Swapping side chains on a minibinder for an Aspergillus protein

A phenylalanine on one helix of the target, a transcription factor domain-containing protein from Aspergillus, lay surrounded by oily side chains from the starting design, a helical minibinder of 90 residues. All structures and binding outcomes here were computed, not measured.

Target: MLFFSPDPSANLSLIPHLESSALTLLSCIYFPDPSYAPTILPPTTEAKQDFWTSWIFQESARRTVLFAFYLIQLHRLVQGERNLVCDGSLGLVHSWYLSAYLWEAQDAGEFGEAWMEKDHFVVGQLNFGRVLTEARAGDVDVFGRMLLGAIL

Starting binder: LPFFFLLFFLKNMSVEALTLFANAAAIAKKRWIEENGGEVKDPEEFERKKDFLIRVYAEADDEDHAEFYRVSLELAKEERELFRRVRRRR

Predicted starting complex, target first:
């Protein structure tokens, strides 16, 4: 990626594009509230399929925006930037679903089962408290592993 | 189309890539702690992170993922030790 690319000059040209694209995506995302009960799945097969498809788009966008901003901040840190300021809008409102069972579901049926039976582990404001105390290895997908290994 | 690359990367990230990313983040955090005195880390949060990493390491049934969690635990211990050294200097 930016730090690990074999072409460092390509990394420099990517940062403004990543930041601009992330800000645009941010306007299209809704953020789950970890304090609220999960949304009840709609009753019909078609509506469940639409719910899953929409959720995948939203979660993909949430993870992409978070990763893009994290990469930009990490790149600045590695380059010696001293004054890193948490983006208040991103840090205050950004949340995502850590659950591998939701993220890795292969169809609406698997997704629906995980939605009902597994903890979603909604992470808001980088608060991993429930994850650190309650999550098992199977709950944490590759994105969650990256963040837990790198941020915490 | 850089976002398609990021999505593919996020879904297919190798343990080697995860380890390189963790090492880069650790370098950046160590530099920040040293240069800024660091915000005081909550000792209870370190213990929760340590306990979490030990638990997921013990549960991992893939040797590469177990190795990633082991490396992550080592990096967390180094960060805590650095944080203690910086606090003593202040």
């Amino acid at each position: 990626m930016l730090f690990f690319s074999p072409d460092p000059s390509a990394n420099l040209s990517l940062i403004p594009h990543l930041e601009s694209s992330a800000l645009t995506l941010l306007s299209c995302i809704y953020f789950p509230d970890p304090s609220y009960a999960p949304t009840i799945l709609p009753p019909t097969t078609e509506a469940k399929q639409d719910f899953w498809t929409s959720w995948i788009f939203q979660e993909s966008a949430r993870r992409t925006v978070l990763f893009a901003f994290y990469l930009i901040q990490l790149h600045r840190l590695v380059q010696g930037e001293r004054n890193l300021v948490c983006d208040g809008s991103l840090g205050l409102v950004h949340s995502w679903y850590l659950s591998a069972y939701l993220w890795e579901a292969q169809d609406a049926g698997e997704f629906g089962e995980a939605w009902m039976e597994k903890d979603h582990f909604v992470v808001g404001q980088l608060n991993f408290g429930r994850v650190l105390t309650e999550a098992r290895a199977g709950d944490v997908d590759v994105f969650g592993r990256m963040l837990l290994g790198a941020i915490l | 189309l850089p976002f398609f690359f990021l999505l593919f990367f996020l879904k297919n990230m190798s343990v080697e890539a995860l380890t390189l990313f963790a090492n880069a983040a650790a370098i950046a955090k160590k530099r920040w702690i040293e240069e800024n005195g660091g915000e005081v880390k909550d000792p209870e949060e370190f213990e929760r992170k340590k306990d979490f990493l030990i638990r997921v390491y013990a549960e991992a049934d893939d040797e590469d993922h177990a190795e990633f969690y082991r490396v992550s635990l080592e990096l967390a211990k180094e960060e805590r030790e650095l944080f203690r050294r910086v606090r003593r200097r202040r």

That phenylalanine was target F67. The binder's first two helices covered it and its neighbours, the third lay along target L132 and A137, and the fourth met target R145. Each trial made one or more swaps in the parent sequence, meaning the best binder so far.

The first trial, F21→Y, was predicted to underperform the parent sequence. On the binder's second helix, F21 had nestled among target F4, F67, Y70, L71, L74 and M146. Tyrosine adds only a hydroxyl, but burying one without a hydrogen-bond partner is costly, which may explain why the variant had no reliable placement on the target.

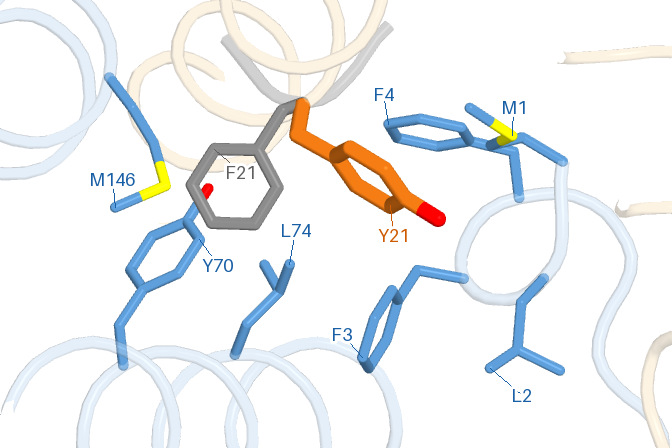
F21→Y, with the old side chain in gray, the new in orange, and target residues including Y70, L74 and M146 in blue. Dashes in these pictures mark polar contacts in a single prediction; the text goes by what most predictions agree on, which may be fewer bonds.

Next came F21→M + F52→Y, which was expected to bind more loosely than the parent. Binder F52, on the third helix, had rested against target V131, L132, V140 and L148, so two hydrophobic patches were altered at once. No convincing complex emerged, and neither swap could be blamed alone.

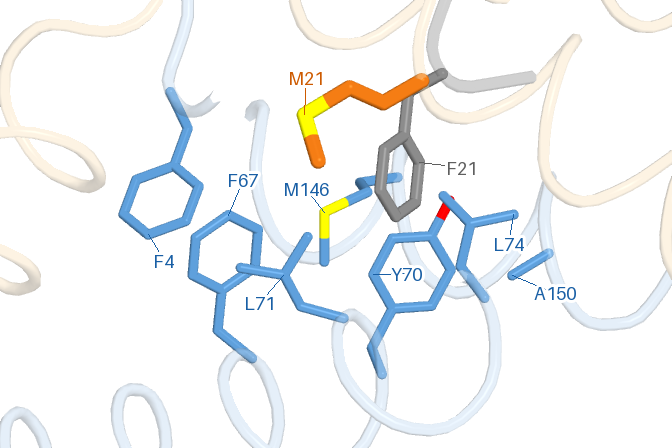
F21→M among target F67, Y70, L71, L74 and M146.

The F21→E form performed worse than the parent in the prediction. Its position on the target was left uncertain. Glutamate traded the ring for a negative charge, presumably a poor match for such an oily pocket.

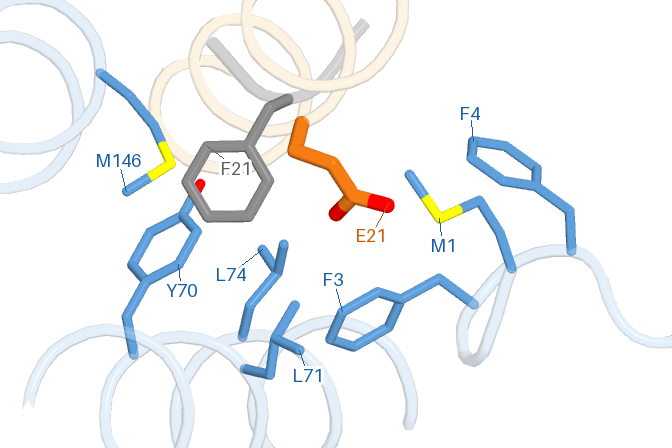
F21→E beside target Y70, L71, L74 and M146.

The F21→Y + R31→M variant was predicted to bind more weakly than the parent. Binder R31, further along the second helix, had only grazed target L77, V78 and G80. As with Y21 alone, the complex could not be modelled with confidence, so methionine offered no evident rescue.

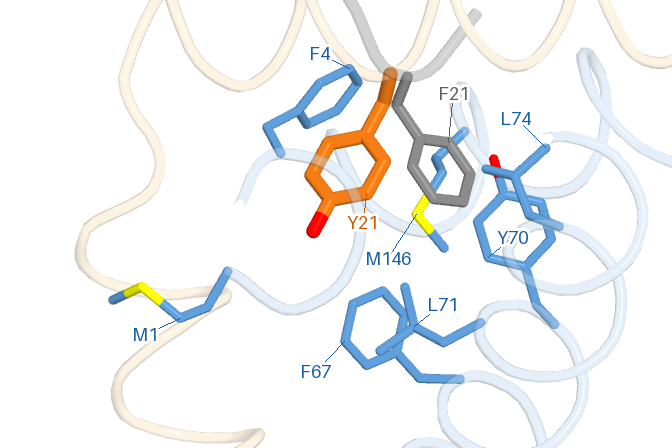
F21→Y in the paired swap, with target F67, Y70, L74 and M146.

Introducing K29→L lowered predicted binding relative to the parent. This second-helix lysine had hydrogen-bonded to the backbone of target I151 and L152. A leucine side chain cannot do that, a plausible reason why the variant found no dependable fit.

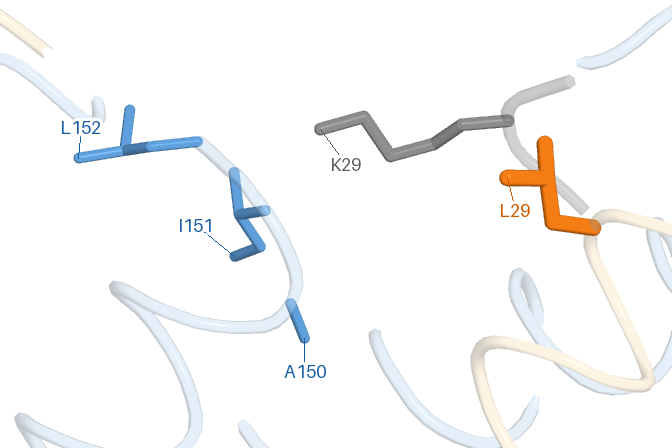
K29→L laid onto the parent's pose, near target A150, I151 and L152.

With A24→L + E35→N, both on the second helix, computed binding grew stronger. Binder A24 had touched target F3, and the longer leucine reached target L74 as well. Binder E35 had formed a salt bridge with target R82, which asparagine merely brushed. Elsewhere, binder L18 gained contact with target R145, and binder K11 lost its hydrogen bond to the backbone of target W103. Added hydrophobic packing may have outweighed the polar losses, though the swaps were not tested separately. Both entered the parent sequence.

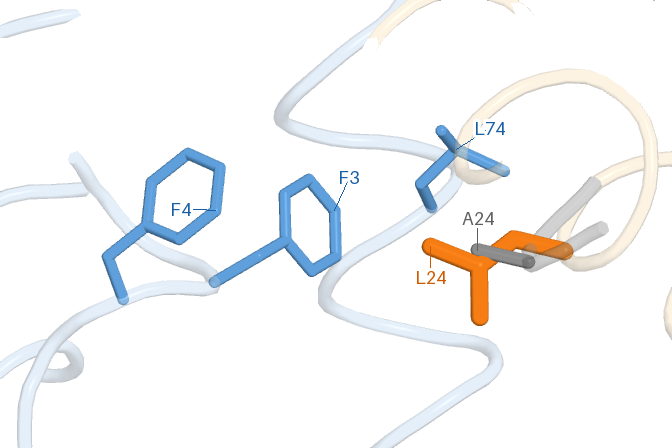
A24→L with target F3, F4 and L74.

Carrying G38→E, the binder was predicted to fall short of its new parent. Neither residue at this loop position kept steady contact with the target. Binder R31 gained a hydrogen bond to the backbone of target V78, while binder F21 lost touch with target Y70. These changes gave no clear explanation, though the loop may have needed glycine's flexibility.

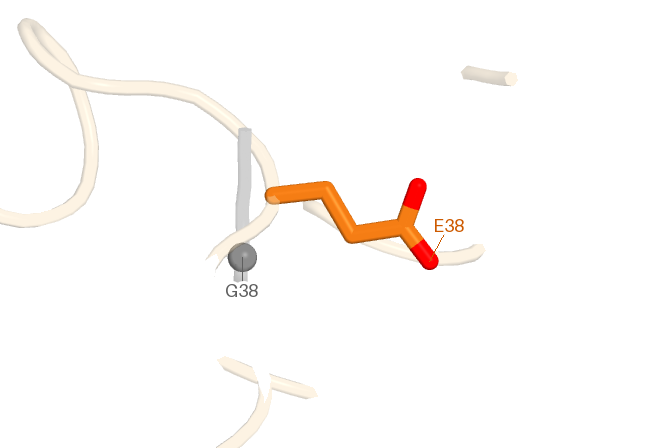
G38→E, with no target residue near enough to draw.

A28→L came out looser than the parent in the modelling. Both alanine and leucine at this second-helix position leaned on target L77, so the extra bulk found no new partner. The contacts did not explain the decline.

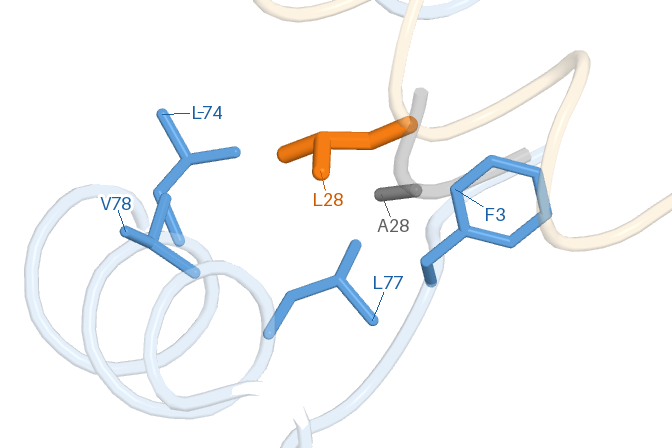
A28→L near target F3, L74, L77 and V78.

The V56→W form was predicted to perform far worse than the parent. Valine on the third helix had sat against target A137, and with tryptophan there was no trustworthy placement. The large double ring probably lacked room where the chains ran close together.

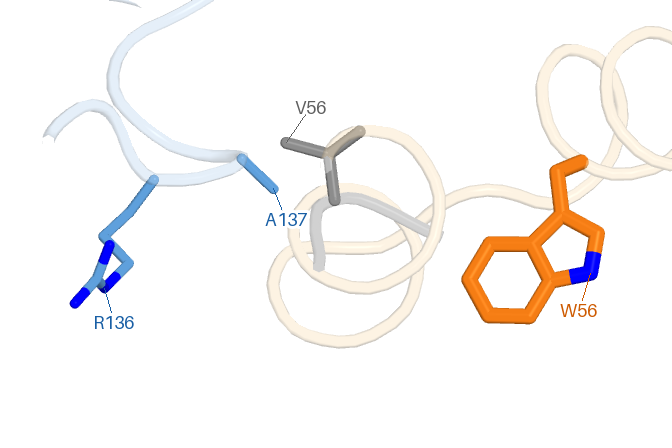
V56→W laid onto the parent's pose, beside target R136 and A137.

The L24→N variant bound more weakly than the parent, according to the computation. Asparagine kept the contact with target F3 but lost target L74, while binder F52 picked up target V140. This suggested that position 24 suited a nonpolar side chain large enough to reach along the hydrophobic surface.

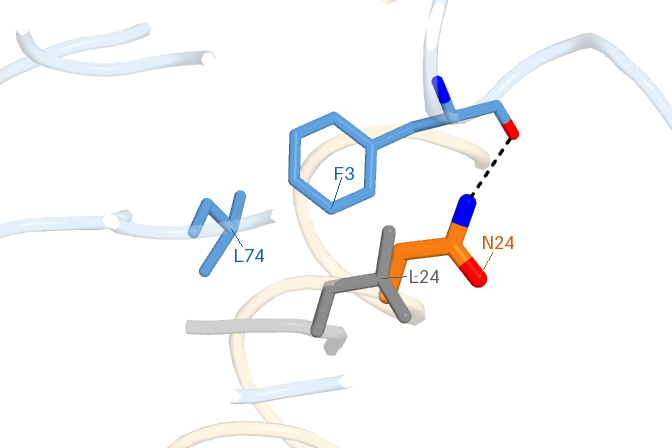
L24→N with target F3 and L74.

Introducing H65→Y reduced predicted binding below the parent's. In the loop before the fourth helix, histidine had both touched and hydrogen-bonded to target R145. Tyrosine lay against target V142 and R145 but made no such bond, and the added packing apparently did not compensate.

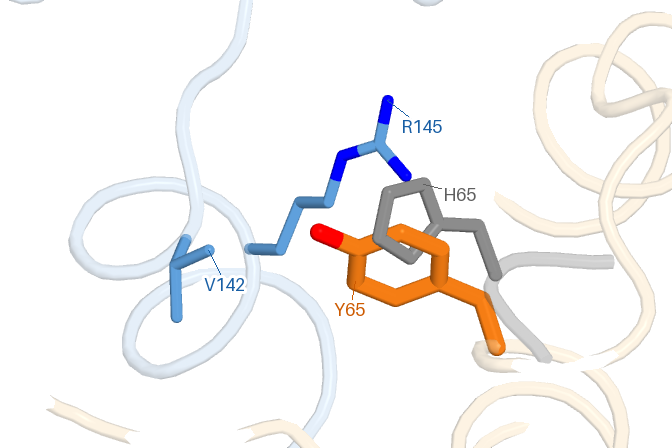
H65→Y beside target V142 and R145.

For K49→I, modelled binding strength grew, and this variant became the parent. The third-helix lysine had touched target L152 and hydrogen-bonded to its backbone, whereas isoleucine settled against target L132 and I151. The whole binder shifted. Its K11 regained the bond to target W103, its A17 met target F4 and its F52 met target A135, while its L6, L18 and A25 parted from target F67, R145 and A150, respectively. The benefit could have come from the hydrophobic contact with L132, the new seating, or both.

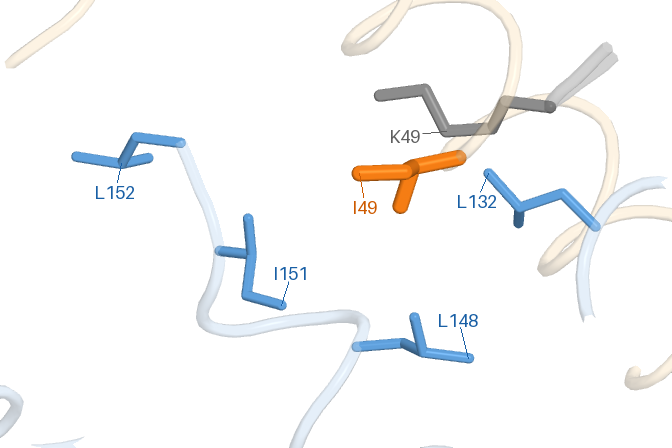
K49→I among target L132, L148, I151 and L152.

The binder carrying E59→G was predicted to underperform the parent by a wide margin. Binder E59 had formed a salt bridge with target R136 in the starting design, but by now it only skimmed target A137. So faint a contact hardly explained the loss of any reliable placement. Glycine may instead have destabilized the third helix, where it sat.

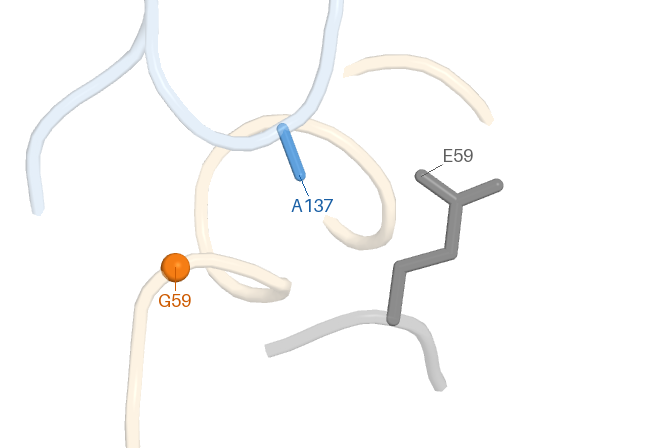
E59→G laid onto the parent's pose, near target A137.

I49→M was expected to bind more loosely than the parent. Methionine touched target L152 in place of L132 and I151. Binder L6 and A25 recovered their earlier contacts and binder R55 bonded to the backbone of target L132, but binder F9 and A17 left target F4, and binder F52 left target A135. Like lysine, methionine missed L132, hinting that this contact mattered.

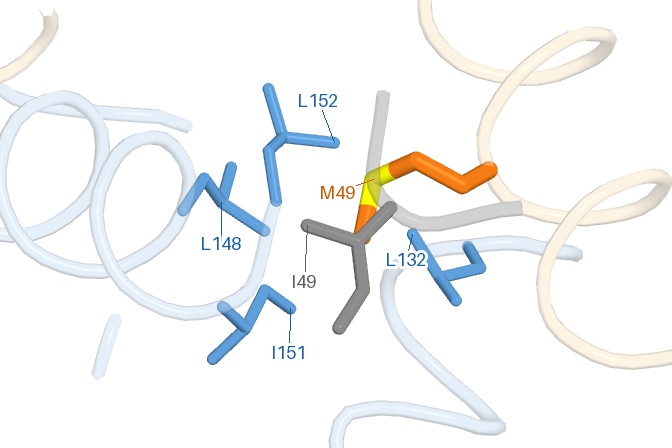
I49→M among target L132, L148, I151 and L152.

The Y69→N form performed far better than the parent in the prediction and took its place. On the fourth helix, tyrosine had pressed against target R145 and hydrogen-bonded to it, and asparagine kept just the bond. Binder A25 gained target A150, binder L53 reached target G149, and binder K50 bonded to the backbone of target L152. Meanwhile, binder L18 lost target V142, and binder F52 lost target V140 and L148. The smaller polar side chain may have let the binder settle better around the target's last helix.

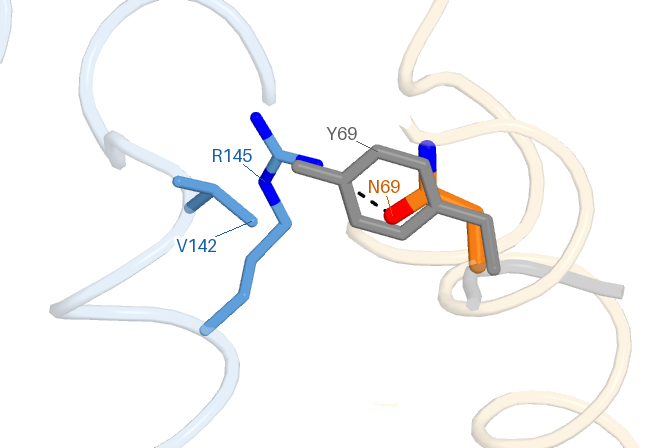
Y69→N beside target V142 and R145.

With I49→R, predicted binding held at about the parent's level, and isoleucine was retained. In this parent, I49 lay against target L132 and L152, and arginine did the same. Its long hydrocarbon stem probably stood in for isoleucine, consistent with contact at L132 mattering more than charge.

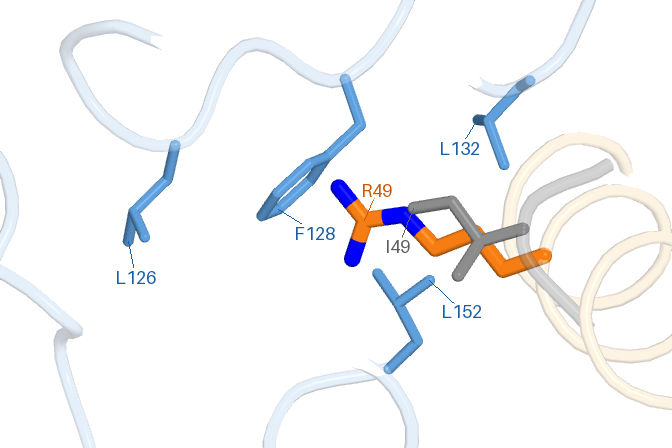
I49→R with target L126, F128, L132 and L152.

The best design overall carried A24→L + E35→N + K49→I + Y69→N. It had a confidently modelled interface and was predicted to bind far better than the starting design.

Final binder: LPFFFLLFFLKNMSVEALTLFANLAAIAKKRWIENNGGEVKDPEEFERIKDFLIRVYAEADDEDHAEFNRVSLELAKEERELFRRVRRRR

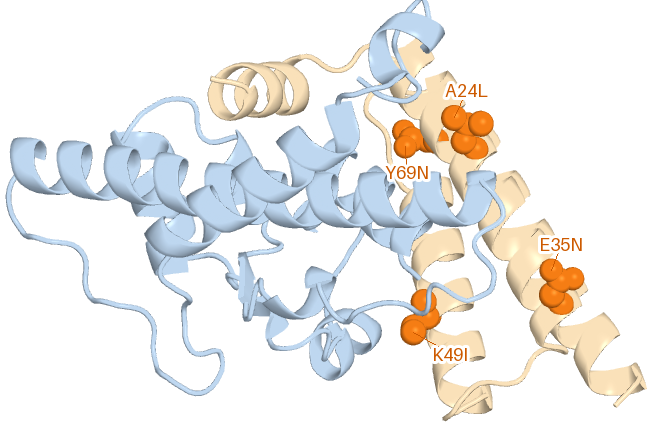
The final complex, with the target in pale blue, the binder in pale orange, and the side chains changed from the start as orange spheres.

For this target, the predictions favored hydrophobic cover around its F67 and M146, supplied by binder L6, F9, L10, M13, L18 and a deeply set F21. They also favored leucine at binder position 24 against target F3, and a side chain at 49 that joined binder F52 on target L132, as isoleucine and arginine both did. Polar groups belonged where they had partners: binder K29, K50 and R55 bonded to the target's backbone, while target R145 took a salt bridge from binder D62 and a hydrogen bond from the compact N69, much preferred to tyrosine.

The predictions argued against a hydroxyl or negative charge at binder position 21, asparagine at 24, leucine at 29, lysine or methionine at 49, and added bulk at 28, 65 and especially 56. They also favored keeping binder G38 in its loop and E59 in its helix, even where those residues had little or no contact with the target.